Researcher: A tyrosine on one of the target's helices stands out at this site on phosphoribosylglycinamide formyltransferase from Bacillota. The target sequence is: MMKKSTSNSKKIAVLISGSGTNLQAIIDSCQNKIINGKISVVISNKENAYGLTRAKNASIKTLVCKDNDILLDTLIKEKIDLVVLAGYLKILPQKIIDEFEAKIINIHPSLIPSFCGMGFYGRKVHEKVYEKGVKFTGATTHFVTKDADDGPIIYQEIVKIDQEDTIDDIAKNVLEKEHEILIKSVKDFCDDLFYIKNNKVFVKNRSF

The starting design is a 78-residue minibinder: NEEEDEKEIDKIYQEIEKMNSKKQKKAIKKFIKKLDKEKAKEYREKIKEVTSRDDVLDLLYEVLLEYFKERRERRKNQ

A model of the two together, with the target as the first chain:
């Protein structure tokens, strides 16, 4: 038992642009051994991201980096197994996506393929959801490919919209599900539970 | 100095992070009132547009950084 579980911990890089509440959830889950992995570095494209302070408080290496060549070199040097986009607002260049094929996880605040793609980010997603009057929304984790929000879907969670819900209520309820499925996605990646077949993600050894 | 301010900012941020969204916005507004009038006007408009927890916390940190920056500048001119 000990031979398989502890010697193969995944090295995680978390990319942020802001407050880092998703980063904090991942930090806590690693510390509590929920995620069999270690955050090796937290990288921000913004100097003024509180997520950098969260990393420092947890004794995790930080880097402020706007240069995609330096970013790629850092990920390779740190021997990163998984890249997590946790509120990272820059588009990753193709060379990083190619290097980390099936090793980059992102979270999107809608049920892909709905309300995704060009122009759908942050509060704008929830504003369009509200304006359209849909009765269900949710969150999606996916592997990242070159096409925004078009990589293989990992997990989704539904959020029912009540008629009294404001845009703020929708955003809050979706955020709770975002954190939940992002942690689950990172956990299950680090447990080597995913395989991809015909551009679809499958989970190994599920129990009933 | 900047290192001491960073520790103070972190303490304030952690205290406010524990609050609900309504109390967080109230706390941010109190710091906005202490800023230079041009910056205060800018942040009063920004706070109307934030809705998610992450957006509120991003604004909180931004406002705290500006407040302590202005405080350091006032202390240099003493």
């Amino acid at each position: 038992m000990m031979k398989k579980s502890t010697s193969n911990s995944k090295k995680i890089a978390v990319l942020i642009s802001g407050s880092g509440t998703n980063l904090q959830a991942i930090i806590d889950s690693c510390q509590n051994k929920i995620i069999n992995g270690k955050i090796s570095v937290v990288i921000s494209n913004k100097e003024n991201a509180y997520g950098l302070t969260r990393a420092k408080n947890a004794s995790i290496k930080t880097l402020v980096c706007k240069d995609n060549d330096i970013l790629l070199d850092t990920l390779i040097k740190e021997k990163i197994d998984l890249v997590v986009l946790a509120g990272y607002l820059k588009i990753l260049p193709q060379k990083i996506i190619d290097e980390f094929e099936a090793k980059i996880i992102n979270i999107h605040p809608s049920l892909i393929p709905s309300f995704c793609g060009m122009g759908f980010y942050g509060r704008k997603v929830h504003e369009k959801v509200y304006e359209k009057g849909v009765k269900f929304t949710g969150a999606t984790t996916h592997f990242v490919t070159k096409d925004a929000d078009d990589g293989p879907i990992i997990y989704q969670e539904i959020v029912k919209i009540d008629q009294e819900d404001t845009i703020d209520d929708i955003a809050k309820n979706v955020l709770e599900k975002e954190h939940e499925i992002l942690i689950k996605s990172v956990k299950d990646f680090c447990d080597d539970l995913f395989y991809i077949k015909n551009n679809k993600v499958f989970v190994k050894n599920r129990s009933f | 100095n900047e290192e001491e301010d960073e520790k103070e900012i972190d303490k304030i941020y952690q205290e406010i992070e524990k609050m609900n969204s309504k109390k967080q916005k109230k706390a941010i507004k109190k710091f906005i009132k202490k800023l230079d009038k041009e910056k205060a006007k800018e942040y009063r408009e920004k706070i109307k547009e934030v809705t998610s927890r992450d957006d509120v916390l991003d604004l909180l940190y931004e406002v705290l950084l500006e407040y302590f920056k202005e405080r350091r500048e006032r202390r240099k001119n003493q």

How do they meet?

Modeller: All structures and binding outcomes here are computed from modelled interfaces, not measured. Target Tyr50 lies against binder Asp10 and Tyr13 from helix 1 and Tyr61 from helix 4, while binder Glu17 forms a salt bridge with target Arg54. Each trial changes the best binder so far, the incumbent.

Researcher: Does changing threonine 51 to isoleucine, serine 52 to isoleucine and aspartate 54 to glutamate leave binding unchanged?

Modeller: No, predicted binding rises sharply, and all three carry forward. Loop positions 51 and 52 scarcely engage the target beforehand. Now both isoleucines rest on target Ile167, and Ile52 also reaches target Arg123 and Ala171. On helix 4, position 54 trades hydrogen bonds to target Ser19 and Thr21 for packing against Leu175. Burying hydrophobic surface plausibly helps, though no change is tested alone.

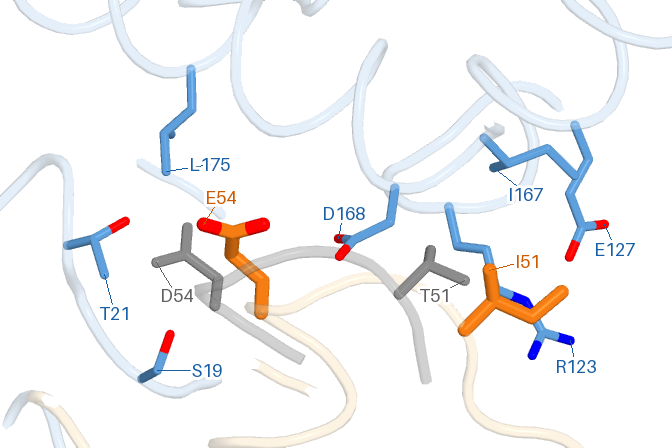
Threonine 51 to isoleucine and aspartate 54 to glutamate near target Ile167 and Leu175, with old side chains gray, new ones orange and target residues blue. The close-ups each come from a single predicted structure, whose polar contacts are dashed; only those that persist from model to model count as bonds in the text.

Researcher: Is a variant with aspartate 10 to phenylalanine and glutamate 54 to glutamine worth synthesizing for tighter binding?

Modeller: No, it is predicted to bind far worse. Binder Asp10 hydrogen-bonds to target Tyr50 and Asn57, which a phenylalanine side chain cannot do. Glutamine keeps the length of Glu54 but drops its charge. No reliable bound structure emerges, so either explanation is tentative.

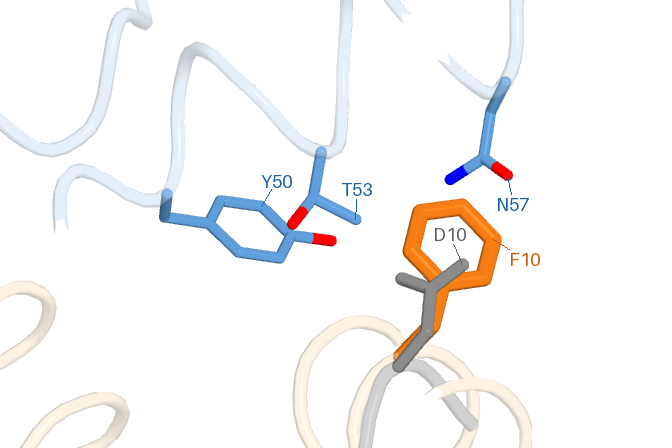
Aspartate 10 to phenylalanine, with target Tyr50, Thr53 and Asn57.

Researcher: Estimate whether tyrosine 13 to tryptophan with aspartate 55 to glutamate improves, impairs or maintains binding.

Modeller: It likely impairs binding, with a large predicted drop. The tryptophan still lies against target Tyr50, and Glu55 on helix 4 keeps the salt bridge to target Arg123, which binder Ile51 now touches too. However, binder Glu17 loses its bridge to target Arg54, perhaps because the larger ring shifts helix 1.

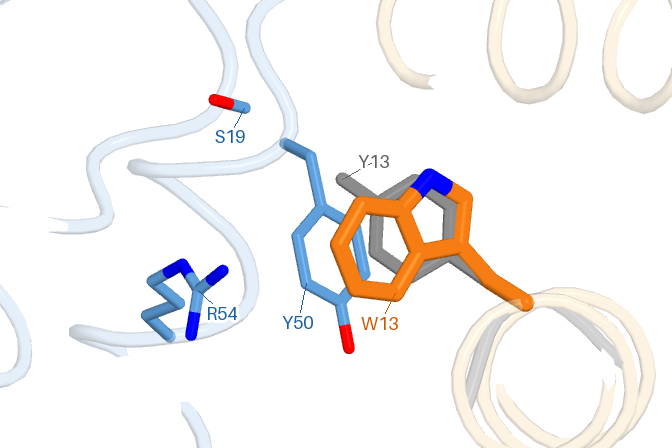
Tyrosine 13 to tryptophan, with target Ser19, Tyr50 and Arg54.

Researcher: Is glutamine 14 to tyrosine with glutamate 54 to tyrosine an improvement over the incumbent?

Modeller: No, the prediction is a large step backward. Gln14 on helix 1 only grazes target Tyr50 and Asn57, while Glu54 rests on target Leu175. The rings may be too bulky, but their placement is too uncertain to tell.

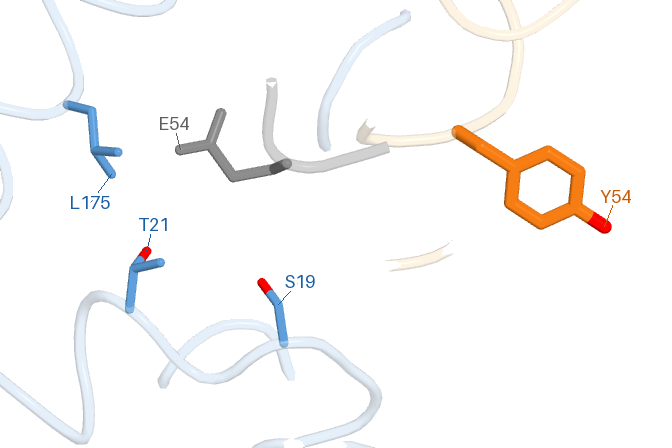
Glutamate 54 to tyrosine, overlaid on the earlier design's pose, with target Ser19, Thr21 and Leu175.

Researcher: Compared with the incumbent, does binding improve with aspartate 10 to glutamate, phenylalanine 31 to tyrosine and isoleucine 51 to threonine?

Modeller: No, modelled binding declines steeply. Glu10 keeps target Thr53 and Asn57 but loses Tyr50, suggesting that length matters even with the charge preserved. Thr51 hydrogen-bonds to target Arg123, but both loop residues leave target Ile167. Position 31 on helix 2 makes no lasting target contact either way.

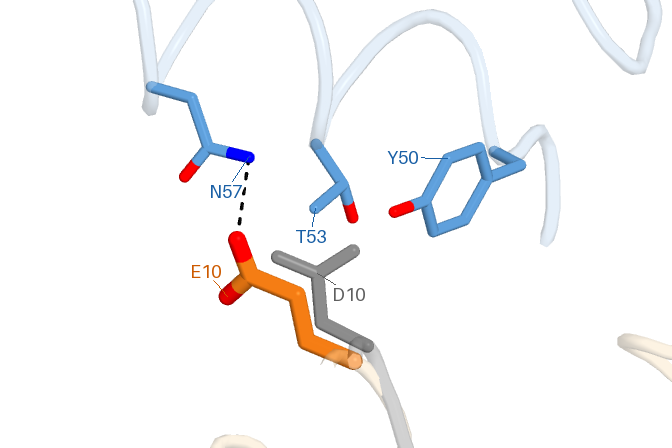
Aspartate 10 to glutamate, with target Tyr50, Thr53 and Asn57.

Researcher: Would a variant with aspartate 10 to leucine and tyrosine 13 to leucine bind better or worse than the incumbent?

Modeller: Far worse, by prediction. Both original residues touch target Tyr50, and leucine offers neither the aspartate's hydrogen bonds nor the tyrosine's aromatic face. That is an inference from chemistry, since the new arrangement is unresolved.

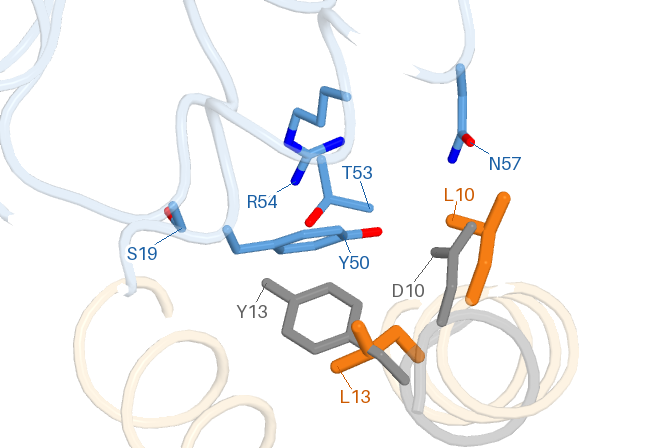
Aspartate 10 to leucine and tyrosine 13 to leucine, with target Tyr50, Arg54 and Asn57.

Researcher: Does arginine 53 to asparagine with glutamate 54 to histidine leave binding unchanged?

Modeller: No, computed binding falls a long way. On helix 4, Asn53 loses the backbone hydrogen bond to target Asp168 and only brushes Arg123 and Lys124. His54 leaves target Leu175 for glancing contact with Tyr121 and Arg123. The loop isoleucines also lose target Ile167, suggesting that this whole stretch shifts.

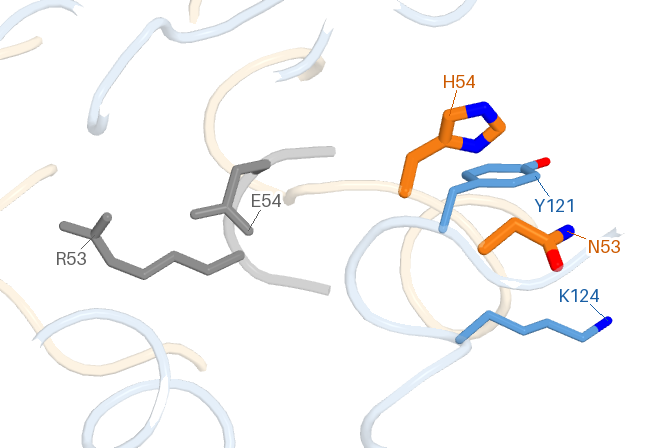
Arginine 53 to asparagine and glutamate 54 to histidine near target Tyr121 and Lys124, with the old binder overlaid on the new pose.

Researcher: For tighter binding, is arginine 53 to leucine with aspartate 55 to glutamate worth making?

Modeller: Yes, likely so: predicted binding improves, and both changes are kept. Leu53 gives up the backbone bond to target Asp168 and only skims the surface, while Glu55 retains the bridge to target Arg123. Binder Ile51 gains packing on target Arg123, and binder Leu57 on target Ser19, although Ile52 loses target Ile167. The benefit may come from this resettling. Glu55 is tolerated here, which casts suspicion on the tryptophan it accompanied earlier.

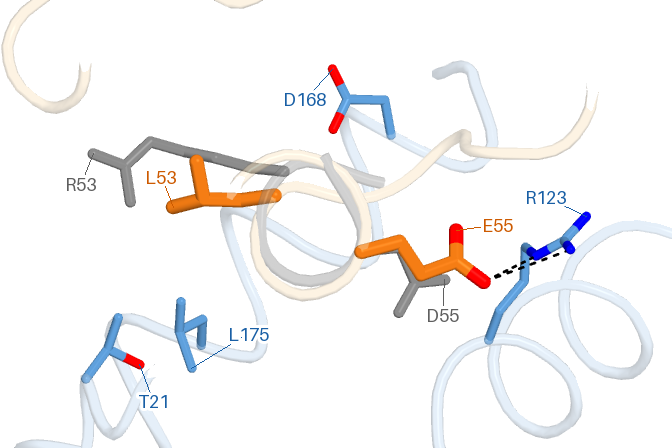
Arginine 53 to leucine and aspartate 55 to glutamate, with target Arg123, Asp168 and Leu175.

Researcher: Do you expect glutamate 54 to methionine with tyrosine 61 to phenylalanine to improve, impair or maintain binding?

Modeller: The pair is expected to impair it severely. Binder Tyr61 lies against target Asn48, Ala49 and Tyr50 and hydrogen-bonds to Thr53, so its hydroxyl may matter. Methionine might seem suited to target Leu175, but without a trustworthy structure the contacts cannot settle the cause.

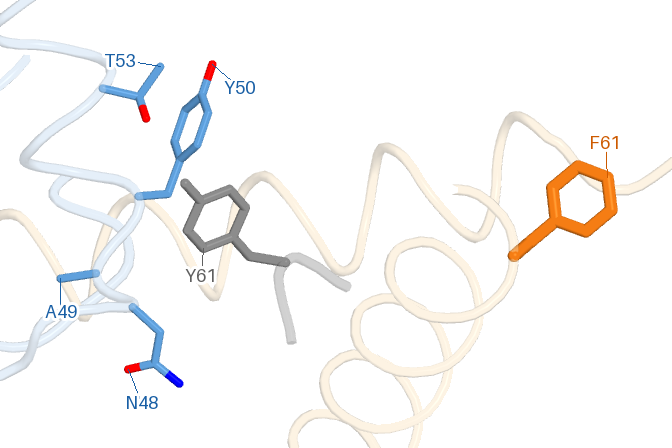
Tyrosine 61 to phenylalanine, overlaid on the earlier design's pose, with target Asn48, Ala49, Tyr50 and Thr53.

Researcher: Does glutamine 14 to phenylalanine with glutamate 55 to tryptophan improve on the incumbent?

Modeller: No, it is a long step backward in predicted binding. Binder Gln14 has little contact to lose, but tryptophan cannot replace the salt bridge from Glu55 to target Arg123. That is a plausible cause, though the variant cannot be placed with confidence.

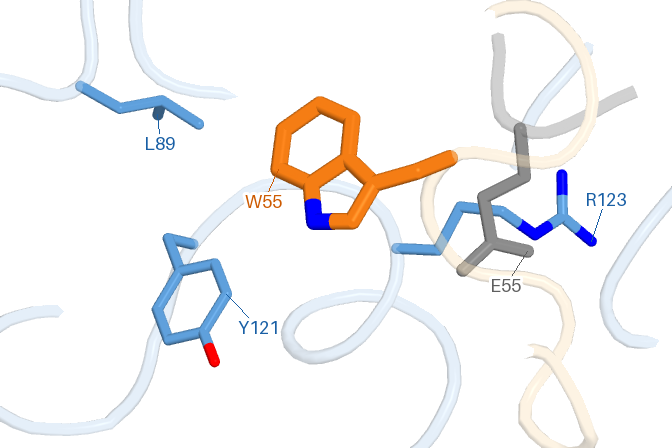
Glutamate 55 to tryptophan, with target Leu89, Tyr121 and Arg123.

Researcher: Relative to the incumbent, does binding improve with glutamate 49 to glutamine and glutamate 54 to lysine?

Modeller: No, predicted binding declines. Position 49 on helix 3 keeps its backbone hydrogen bond to target Arg123. Binder Glu54 sits near the like-charged target Glu178, and lysine makes a salt bridge there but loses the packing on target Leu175. The new bridge apparently fails to offset that loss, or the lost charge at 49.

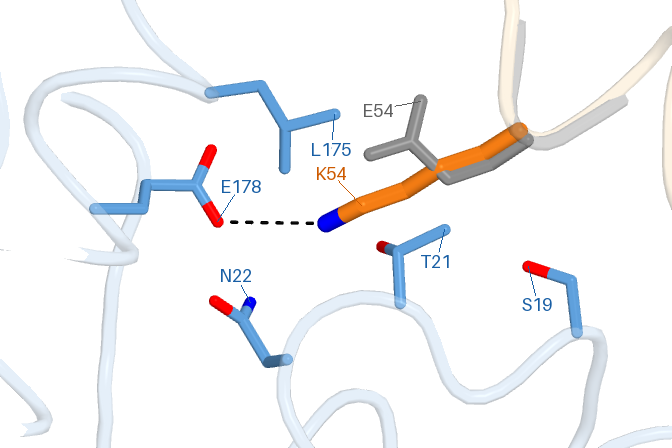
Glutamate 54 to lysine, with target Leu175 and Glu178.

Researcher: Would a variant with aspartate 10 to arginine, glutamate 55 to valine and leucine 65 to arginine bind the target more or less tightly than the incumbent?

Modeller: Much less tightly, as modelled. The changes remove the acid that bonds to target Tyr50 and Asn57, the acid paired with target Arg123, and the helix 4 leucine resting on target Asn48. Any could matter, and no dependable complex shows what replaces them.

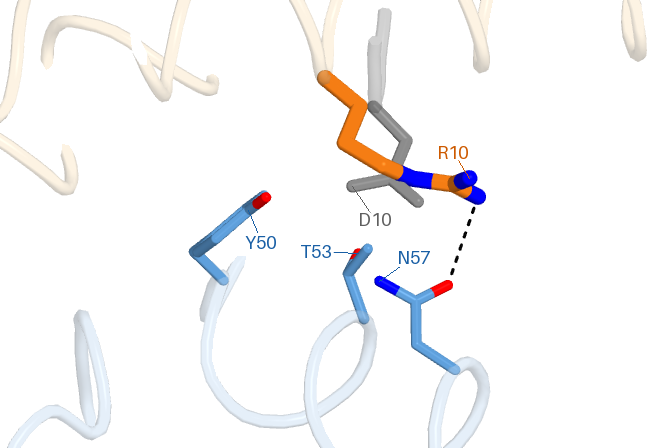
Aspartate 10 to arginine, with target Tyr50, Thr53 and Asn57.

Researcher: Is binding unchanged by glutamate 49 to lysine with glutamate 55 to leucine?

Modeller: No, predicted binding drops sharply. Leu55 still lies against target Arg123 but cannot form the salt bridge, and Lys49 loses the backbone bond to it. The binder loop shifts its contacts toward target His126 and Glu127, and binder Glu54 leaves target Leu175. The target's arginine seems to prefer acidic neighbours.

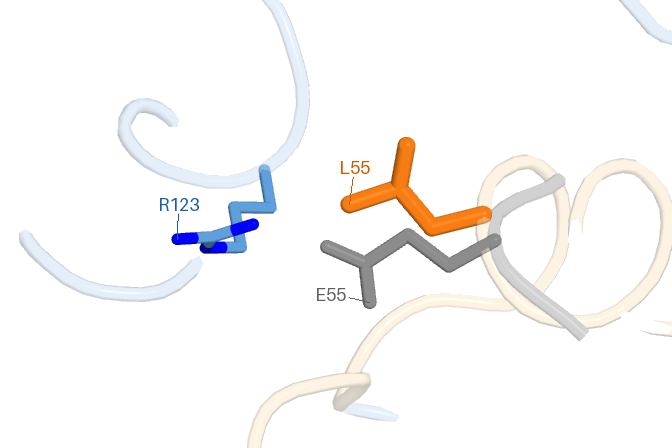
Glutamate 55 to leucine, with target Arg123.

Researcher: Is serine 21 to arginine with alanine 27 to leucine worth synthesizing for tighter binding?

Modeller: Yes, probably: computed binding improves, and this becomes the incumbent. On helix 2, binder Ser21 hardly reaches target Asp168, whereas the longer, positive arginine forms a salt bridge with it. Binder Ile51 loses target Ile167. Position 27 has no lasting contact with the target before or after, so the bridge is the likelier explanation, though leucine could help indirectly.

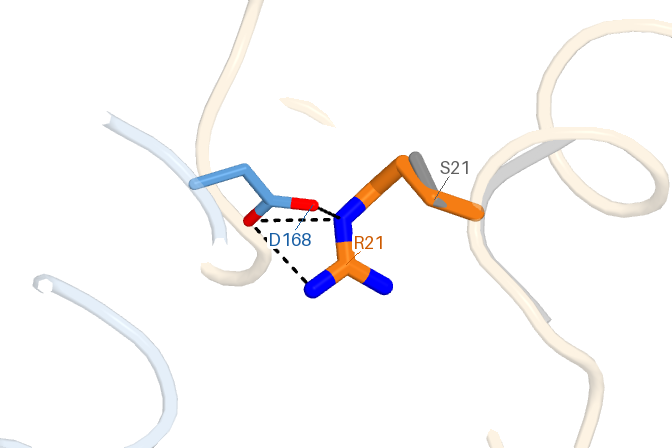
Serine 21 to arginine, with target Asp168.

Researcher: Estimate the effect on binding of glutamate 54 to aspartate, aspartate 58 to histidine and leucine 65 to glutamine.

Modeller: They likely impair it, by a wide predicted margin. These helix 4 changes shorten the residue against target Leu175, replace the acid bonded to the backbone of target Ser19, and put a polar group where leucine meets target Asn48. The resulting geometry is uncertain, so none can be singled out.

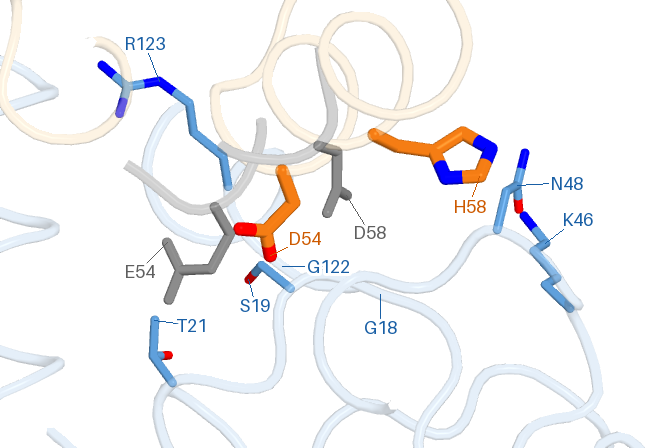
Glutamate 54 to aspartate and aspartate 58 to histidine, with target Gly18, Ser19 and Thr21.

Researcher: Is tyrosine 13 to arginine, with glutamate 49 to glutamine and leucine 57 to lysine, an improvement over the incumbent?

Modeller: No, it is a major setback in predicted binding. Binder Tyr13 rests on target Tyr50, and Leu57 of helix 4 on target Ser19. Flexible, positive side chains may suit those places poorly. With no credible bound arrangement, the fate of position 49's bond to target Arg123 is unknown.

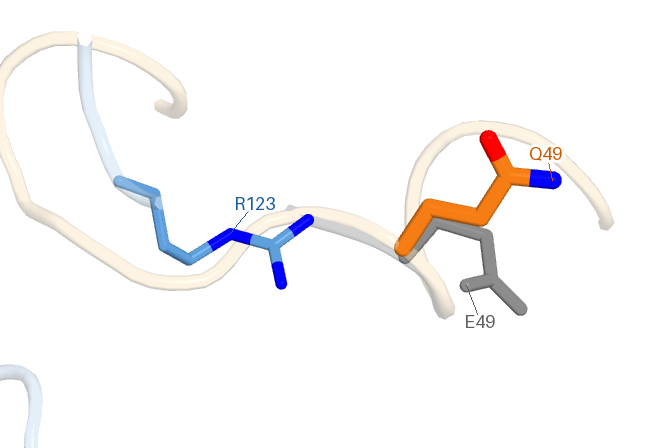
Glutamate 49 to glutamine, overlaid on the earlier design's pose, with target Arg123.

Researcher: Which design is best overall?

Modeller: The one carrying Arg21, Leu27, Ile51, Ile52, Leu53, Glu54 and Glu55, which has a confidently modelled interface and is predicted to bind far better than the start: NEEEDEKEIDKIYQEIEKMNRKKQKKLIKKFIKKLDKEKAKEYREKIKEVIILEEVLDLLYEVLLEYFKERRERRKNQ

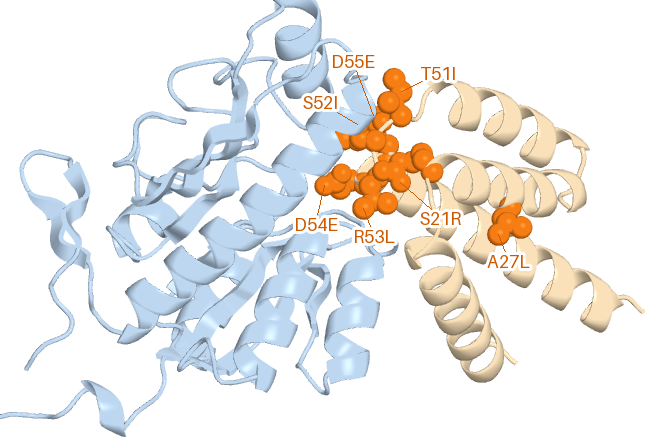
The final complex, with the target pale blue, the binder pale orange and side chains that differ from the start as orange spheres.

Researcher: What does this target want from a binder?

Modeller: Around target Tyr50, the predictions favor a short acid at binder position 10 and tyrosines at 13 and 61, flanked by Glu17 against target Arg54 and Leu65 against target Asn48. Around target Arg123, they favor hydrophobic residues at 51 and 52, an acid at 55 and the backbone bond from Glu49. Binder Arg21 pairs with target Asp168, Glu54 covers target Leu175, and Leu57 and Asp58 meet target Ser19.

Because the changes come in groups, individual preferences are inferences. Still, the predictions argue against replacing binder Asp10 or either of those tyrosines, removing the charge at 55, or exchanging Glu54, even for a residue that offers a new salt bridge.